Designing a minibinder against a polymerase beta nucleotidyltransferase domain

A phenylalanine on one of the target's helices lies in the middle of this site, with a proline toward one end and a second phenylalanine toward the other. The target is a polymerase beta nucleotidyltransferase domain-containing protein from the Bacteroidota/Chlorobiota group. All structures and binding effects here are predicted by computation, and none is measured in a laboratory.

Target sequence: MNILTQHIDQINKLCESNSVRNLFSFGSVNSNKFTIKSDIDLVVEIDDNDPISYAEKYFNLKFKLEELLHRRIDLLEQKAIRNRFLKSEIDRTKVIVYGKSNADLA

Starting binder, 72 residues: MLRKIAESILKEIEEEAKKNGFSDEMIKRLKDAFIKVVKERAKYRGLDDERDLYEIRNVFLHAIEIYKEANQ

The two are predicted to dock like this:
């Protein structure tokens, strides 16, 4: 059970309060290479078109997750990822943490 | 030095918002929100260096892009 699963109820509440559509983990947190020194790599899509509240929600989520998990969070914005090699690595290793995919188990 | 970097970023945000048709009122609100986030980061964990400011800049520039795409 990884650190995200251990805190999933609080992570769900943070995602709800910040209009998160999807939150994915990727990289070492999903592997046996994860250590107490590892950063946590996440990708987020926030469902808010107002640029002011979007930015405020992003940083509220990031700061609250860092406080909750006692780790640096590397929080990438899904729609801002332009590097195709990074995008490919994310797509290969990503695991849903919160969002529509959890609700769409069909 | 961090103040001068933040001032440069505010100008960058303003210029990008103008390119995308933001009103003067909206630009002021964006700049105020940037300052608010910088203050929150400083209060929470401190500002380590200029990289913290550039991370905040990138999110604000992307927020402008999201608004543009939603209103096309």

The binder lays its second and third helices across the target's P51, F59 and F63. Each step makes two substitutions in the binder and is compared with the current lead, the best design up to that point.

Step 1. L30A and I56A trim two hydrophobic side chains: L30 rests against target P51 and I52, and I56 against target F59. The result is predicted to bind worse. A30 keeps I52 but loses P51, while A56 still meets F59. Binder H62 also loses its hydrogen bond to target E77, and binder E65 its salt bridge to target R82. The alanines probably bury too little nonpolar surface, though their separate costs are unknown.

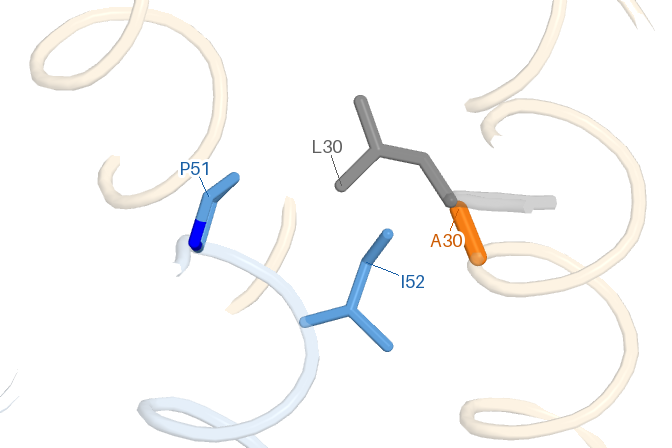
L30A beside target P51 and I52, with the old side chain gray, the new one orange and target residues blue. These views use one predicted model apiece and draw its polar contacts as dashes; only those that persist from model to model count as bonds in the text.

Step 2. F22K replaces a loop ring that lies on target P51, and E55D shortens an acid that forms a salt bridge with target K62. Predicted binding is worse. K22 finds no lasting partner, D55 only grazes target F59, and binder H62 loses target E77 and K79. A charged lysine is plausibly a poor cover for the nonpolar proline ring, but the salt bridge disappears at the same time.

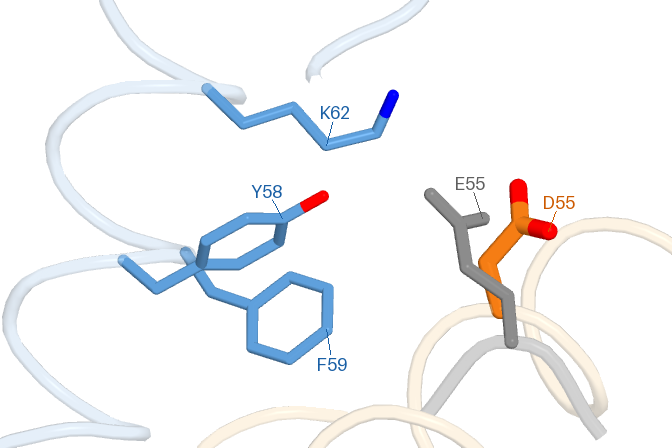
E55D with target Y58, F59 and K62.

Step 3. E55K reverses the charge facing target K62, and V59A shrinks a valine nestled among target A55, Y58, F59 and E77. This pair is also predicted to bind worse. Both new residues meet target F59, but A59 reaches nothing else and K55 sits near the like charge of K62. The binder moves, pulling its F22 and M26 off target P51. An underfilled hollow, charge repulsion or both could be responsible.

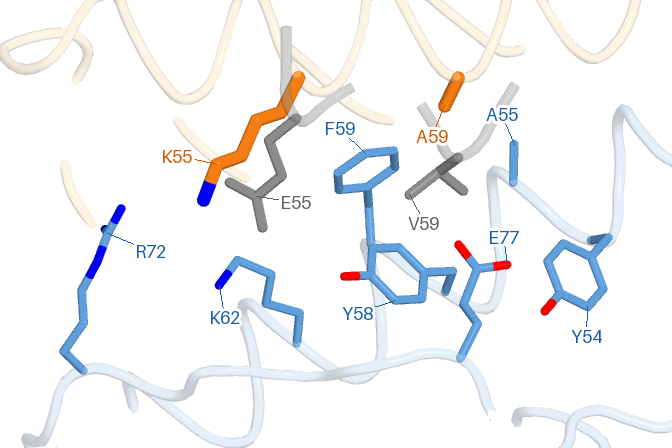
V59A and E55K among target Y54, A55, Y58, F59, K62, R72 and E77.

Step 4. E40V changes an acid that brushes target F63, while I66H changes an isoleucine lying against target Y54. The design is expected to bind worse. V40 makes fuller contact with F63, and H66 leaves Y54 to hydrogen-bond with target K79. One reading is that an exposed hydrogen bond, which must compete with water, does not repay the lost packing on the tyrosine.

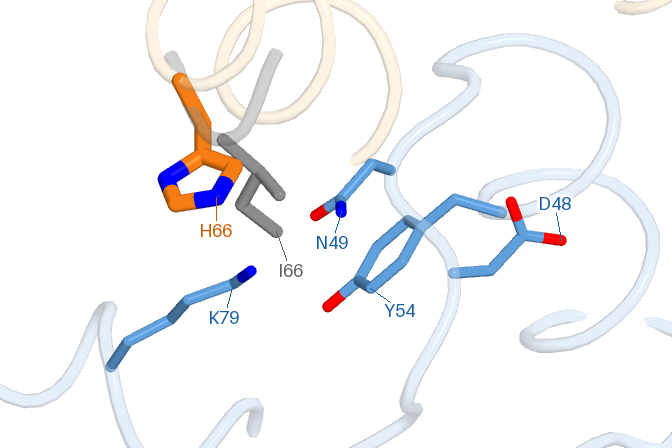
I66H with target D48, N49, Y54 and K79.

Step 5. E55D returns, now with H62F. In the current lead, E55 pairs with target K62, and H62 hydrogen-bonds to target E77 while touching K79 and A80. Predicted binding is about the same, so neither substitution is kept. D55 only skims target F59 and R72, and F62 retains K79 and A80 without E77. Unless the changes offset each other, neither polar link matters much, which points toward F22K as the costlier part of step 2.

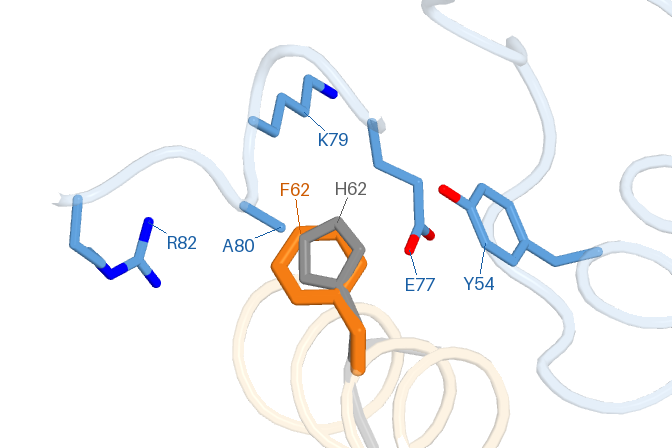
H62F with target Y54, E77, K79, A80 and R82.

Step 6. F22H puts a more polar ring in place of the one on target P51, and E55R replaces the acid paired with target K62. Together they are predicted to bind worse. H22 hardly reaches P51, binder M26 loses it too, and R55 lies near the positive charge of target R72. As in step 2, thinner nonpolar cover on the proline is a likely cause, perhaps compounded here by repulsion.

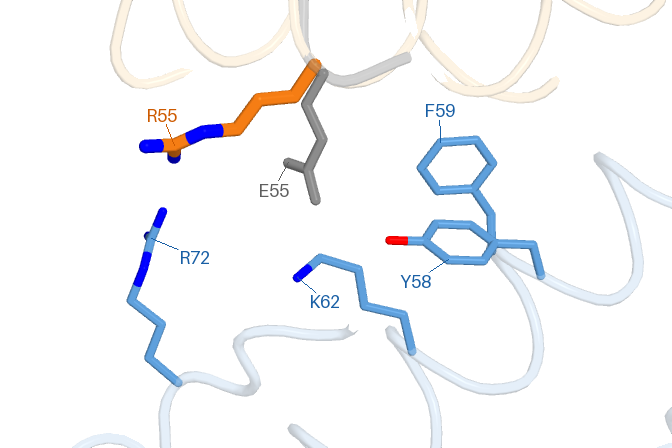
E55R with target Y58, F59, K62 and R72.

Step 7. F22M exchanges the ring on target P51 for a flexible nonpolar chain, and Y44L replaces a tyrosine in only marginal contact with target F63 and E67. The design is predicted to bind better and becomes the current lead. M22 keeps the proline covered, and L44 settles against F63. Leucine may fit that ring more closely than the bulkier tyrosine does, although the gain belongs to the pair.

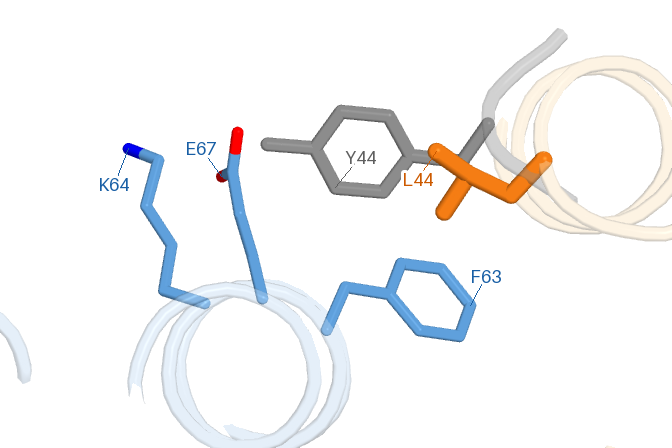
Y44L with target F63, K64 and E67.

Step 8. I56L and V59M remove two beta-branched side chains, I56 on target F59 and V59 against target Y58, F59 and E77. The prediction is for far worse binding. L56 stays on F59, and M59 reaches target Y54, A55, Y58 and F59. However, the binder is displaced, and its M22, L30 and M26 all leave target P51. Methionine may be too long for this hollow, or leucine's different branching may alter how the helix sits.

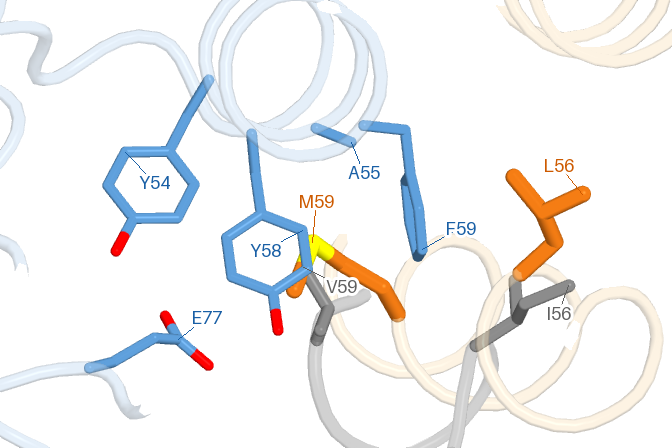
V59M and I56L among target Y54, A55, Y58, F59 and E77.

Step 9. E55Y replaces an acid that has no stable partner in the current lead, and F60L reduces a ring that contacts target A55 and F59. This design, too, is predicted to bind far worse. Y55 touches target Y58 and K62 and hydrogen-bonds to Y58 and the backbone of L75. Meanwhile, L60 scarcely reaches its old partners, and binder L30 loses target P51. New bonds at the rim apparently cannot make up for a looser center.

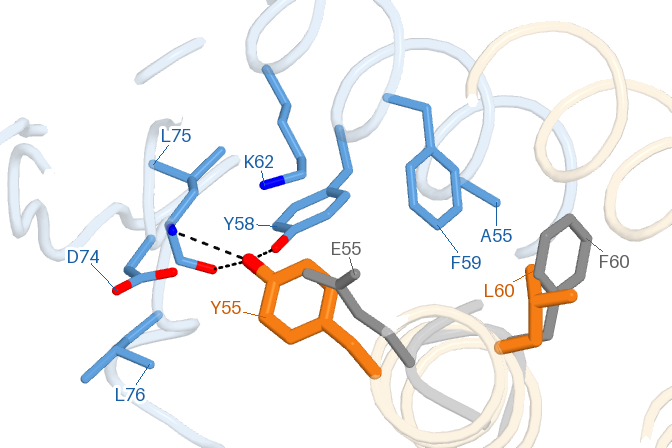
E55Y and F60L with target A55, Y58, F59, K62, D74, L75 and L76.

Step 10. N58D charges a residue that lightly touches target E77, and Y67F removes the hydroxyl from a ring on target P51. Predicted binding is essentially unchanged, and the current lead stays. D58 has no persistent target contact, while F67 lies on P51 as the tyrosine does. The ring, more than its hydroxyl, seems to supply that contact.

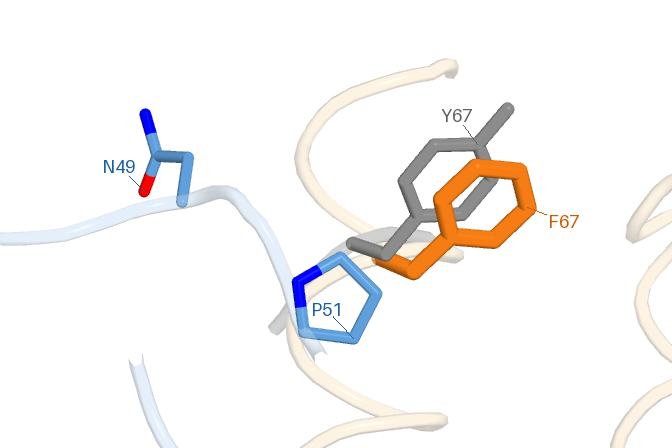
Y67F with target N49 and P51.

Step 11. L30F enlarges the side chain on target P51 and I52, while F60A removes the ring on target A55 and F59. Far worse binding is predicted. F30 keeps both of the leucine's partners, but A60 no longer engages the target. Taken with step 9, this suggests that binder position 60 needs its bulk, although crowding by F30 cannot be excluded.

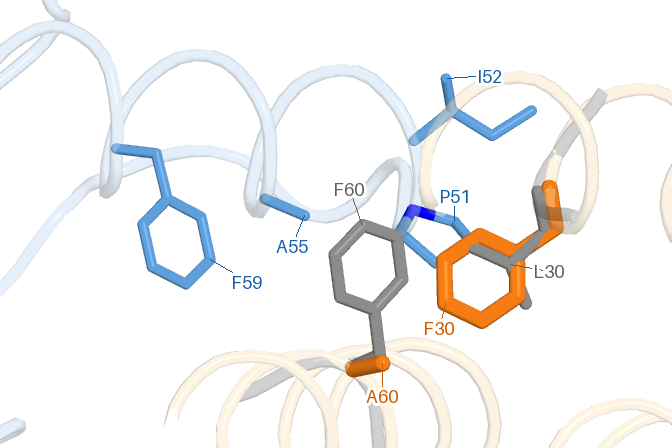
L30F and F60A with target P51, I52, A55 and F59.

Step 12. R41K changes the basic residue lying along target F63. H62Q replaces the histidine that hydrogen-bonds to target E77 and touches K79 and A80. The pair is predicted to bind better, and both substitutions join the current lead. K41 stays on F63, while Q62 touches E77 and A80 without the hydrogen bond. The contacts do not explain the gain, but they agree with step 5 that this bond is dispensable.

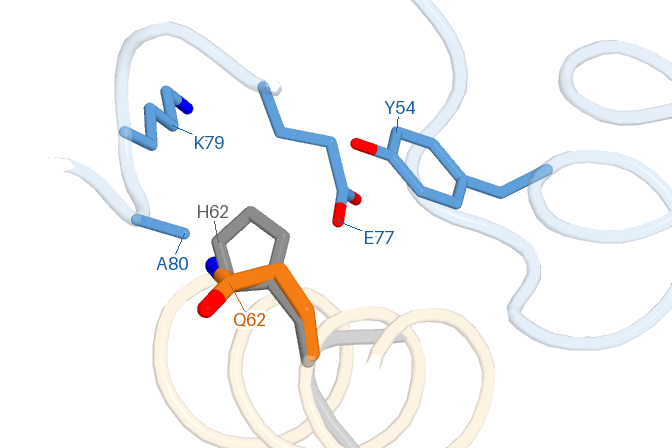
H62Q with target Y54, E77, K79 and A80.

Step 13. D32N neutralizes an acid with no regular target contact, and V37A shortens a valine that spans target F59 and F63. Binding is predicted to be worse. N32 remains uninvolved, and A37 keeps F59 but loses F63. The missing methyl groups between the two rings are the likelier cause, though an indirect effect of the charge change is possible.

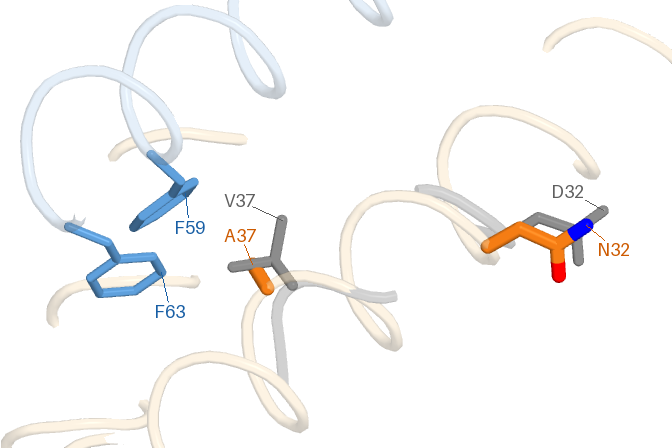
V37A and D32N with target F59 and F63.

Step 14. N58Y and A63L both add bulk, where N58 grazes target E77 and A63 fits against target P51 and Y54. The model predicts far worse binding. Y58 gains no stable partner, and L63 meets target P51, I52 and A55 in a repositioned binder. Binder M22 and L30 lose P51, and binder E40 loses target F63. The alanine probably marks a close approach that leaves no room for leucine.

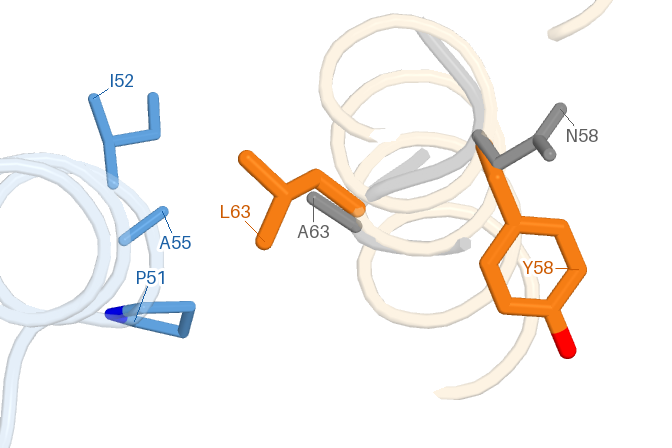
A63L and N58Y with target P51, I52 and A55, the old binder overlaid on the new pose.

Step 15. I64V and I66L are conservative exchanges, with I64 at the fringe of target P51 and I66 against target N49 and Y54. The design is predicted to bind far worse. V64 loses touch with the target, and L66 moves onto P51 as the binder slides, taking its M22, M26 and L30 off the proline. As in step 4, losing isoleucine on Y54 may be the cost, though I64V could also disturb the binder's own core.

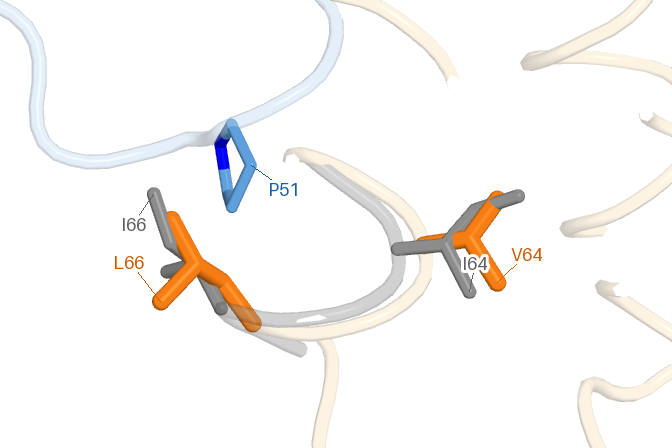
I66L and I64V with target P51, the old binder overlaid on the new pose.

Step 16. E40Q neutralizes an acid now resting on target F63, and V59A again trims the valine among target A55, Y58, F59 and E77. Predicted binding is worse. Q40 hydrogen-bonds to target N60, A59 keeps only target F59, and the binder again slips away from its hold on target P51. The similar movement in step 3, with a different accompanying substitution, suggests that valine helps set the binder's position.

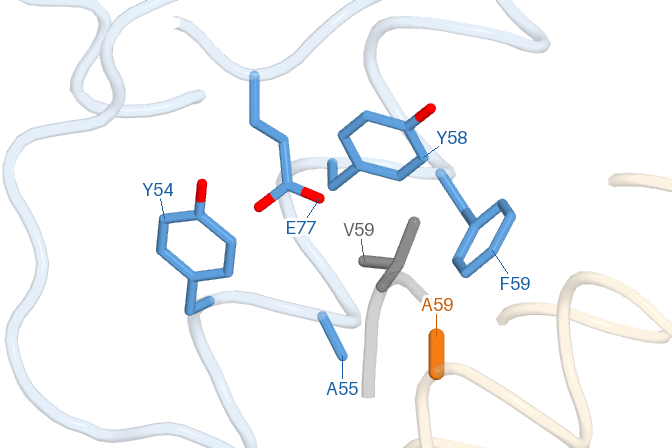
V59A among target Y54, A55, Y58, F59 and E77.

Step 17. K41D and E55K reverse two charges: K41 lies on target F63, and E55 now forms a salt bridge with target R72. The design is predicted to bind about equally well and is not kept. D41 still touches F63, K55 has no settled partner, and binder V37 loses F63. Barring compensation, charge matters little at these positions, which further implicates V59A in step 3.

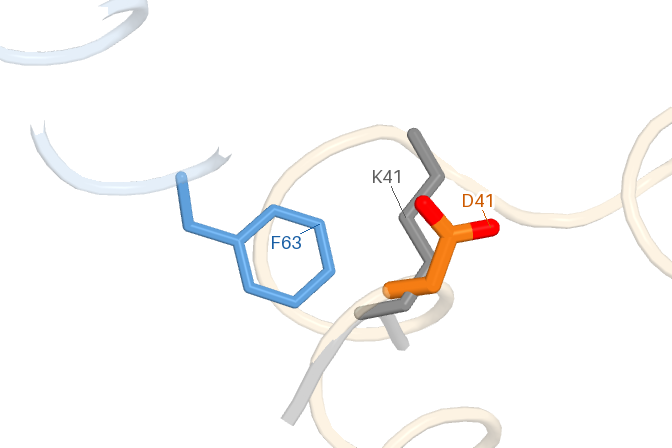
K41D with target F63.

The best design is the lead from step 12, carrying F22M, R41K, Y44L and H62Q. It is predicted to bind far better than the starting binder, and its interface is modelled with confidence.

Final sequence: MLRKIAESILKEIEEEAKKNGMSDEMIKRLKDAFIKVVKEKAKLRGLDDERDLYEIRNVFLQAIEIYKEANQ

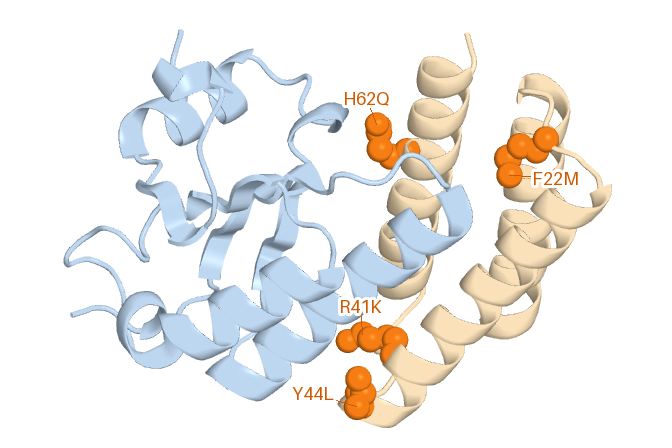
The final complex, with the target pale blue, the binder pale orange and side chains that differ from the start as orange spheres.

The predictions favor a closely fitted nonpolar surface running from target P51 to F63. Around target P51 and I52, they favor methionine over lysine or histidine at binder position 22, alongside M26, L30 and an aromatic ring at 67. Around target A55, Y58 and F59, they favor binder I56, a medium-sized V59 and a large F60. Target Y54 appears best served by a small A63 and a branched I66, and target F63 by V37 and L44. Because substitutions come in pairs, each of these preferences is an inference.

The polar rim looks more tolerant: binder positions 41 and 55 accept a joint charge reversal, and position 62 needs no hydrogen bond to target E77. The predictions argue against shrinking central side chains, enlarging binder position 59 or 63, and trading nonpolar packing for peripheral hydrogen bonds. Every design in which the binder moves, loosening its cover of target P51, is predicted to bind worse, despite a new salt bridge from binder R29 to target D50.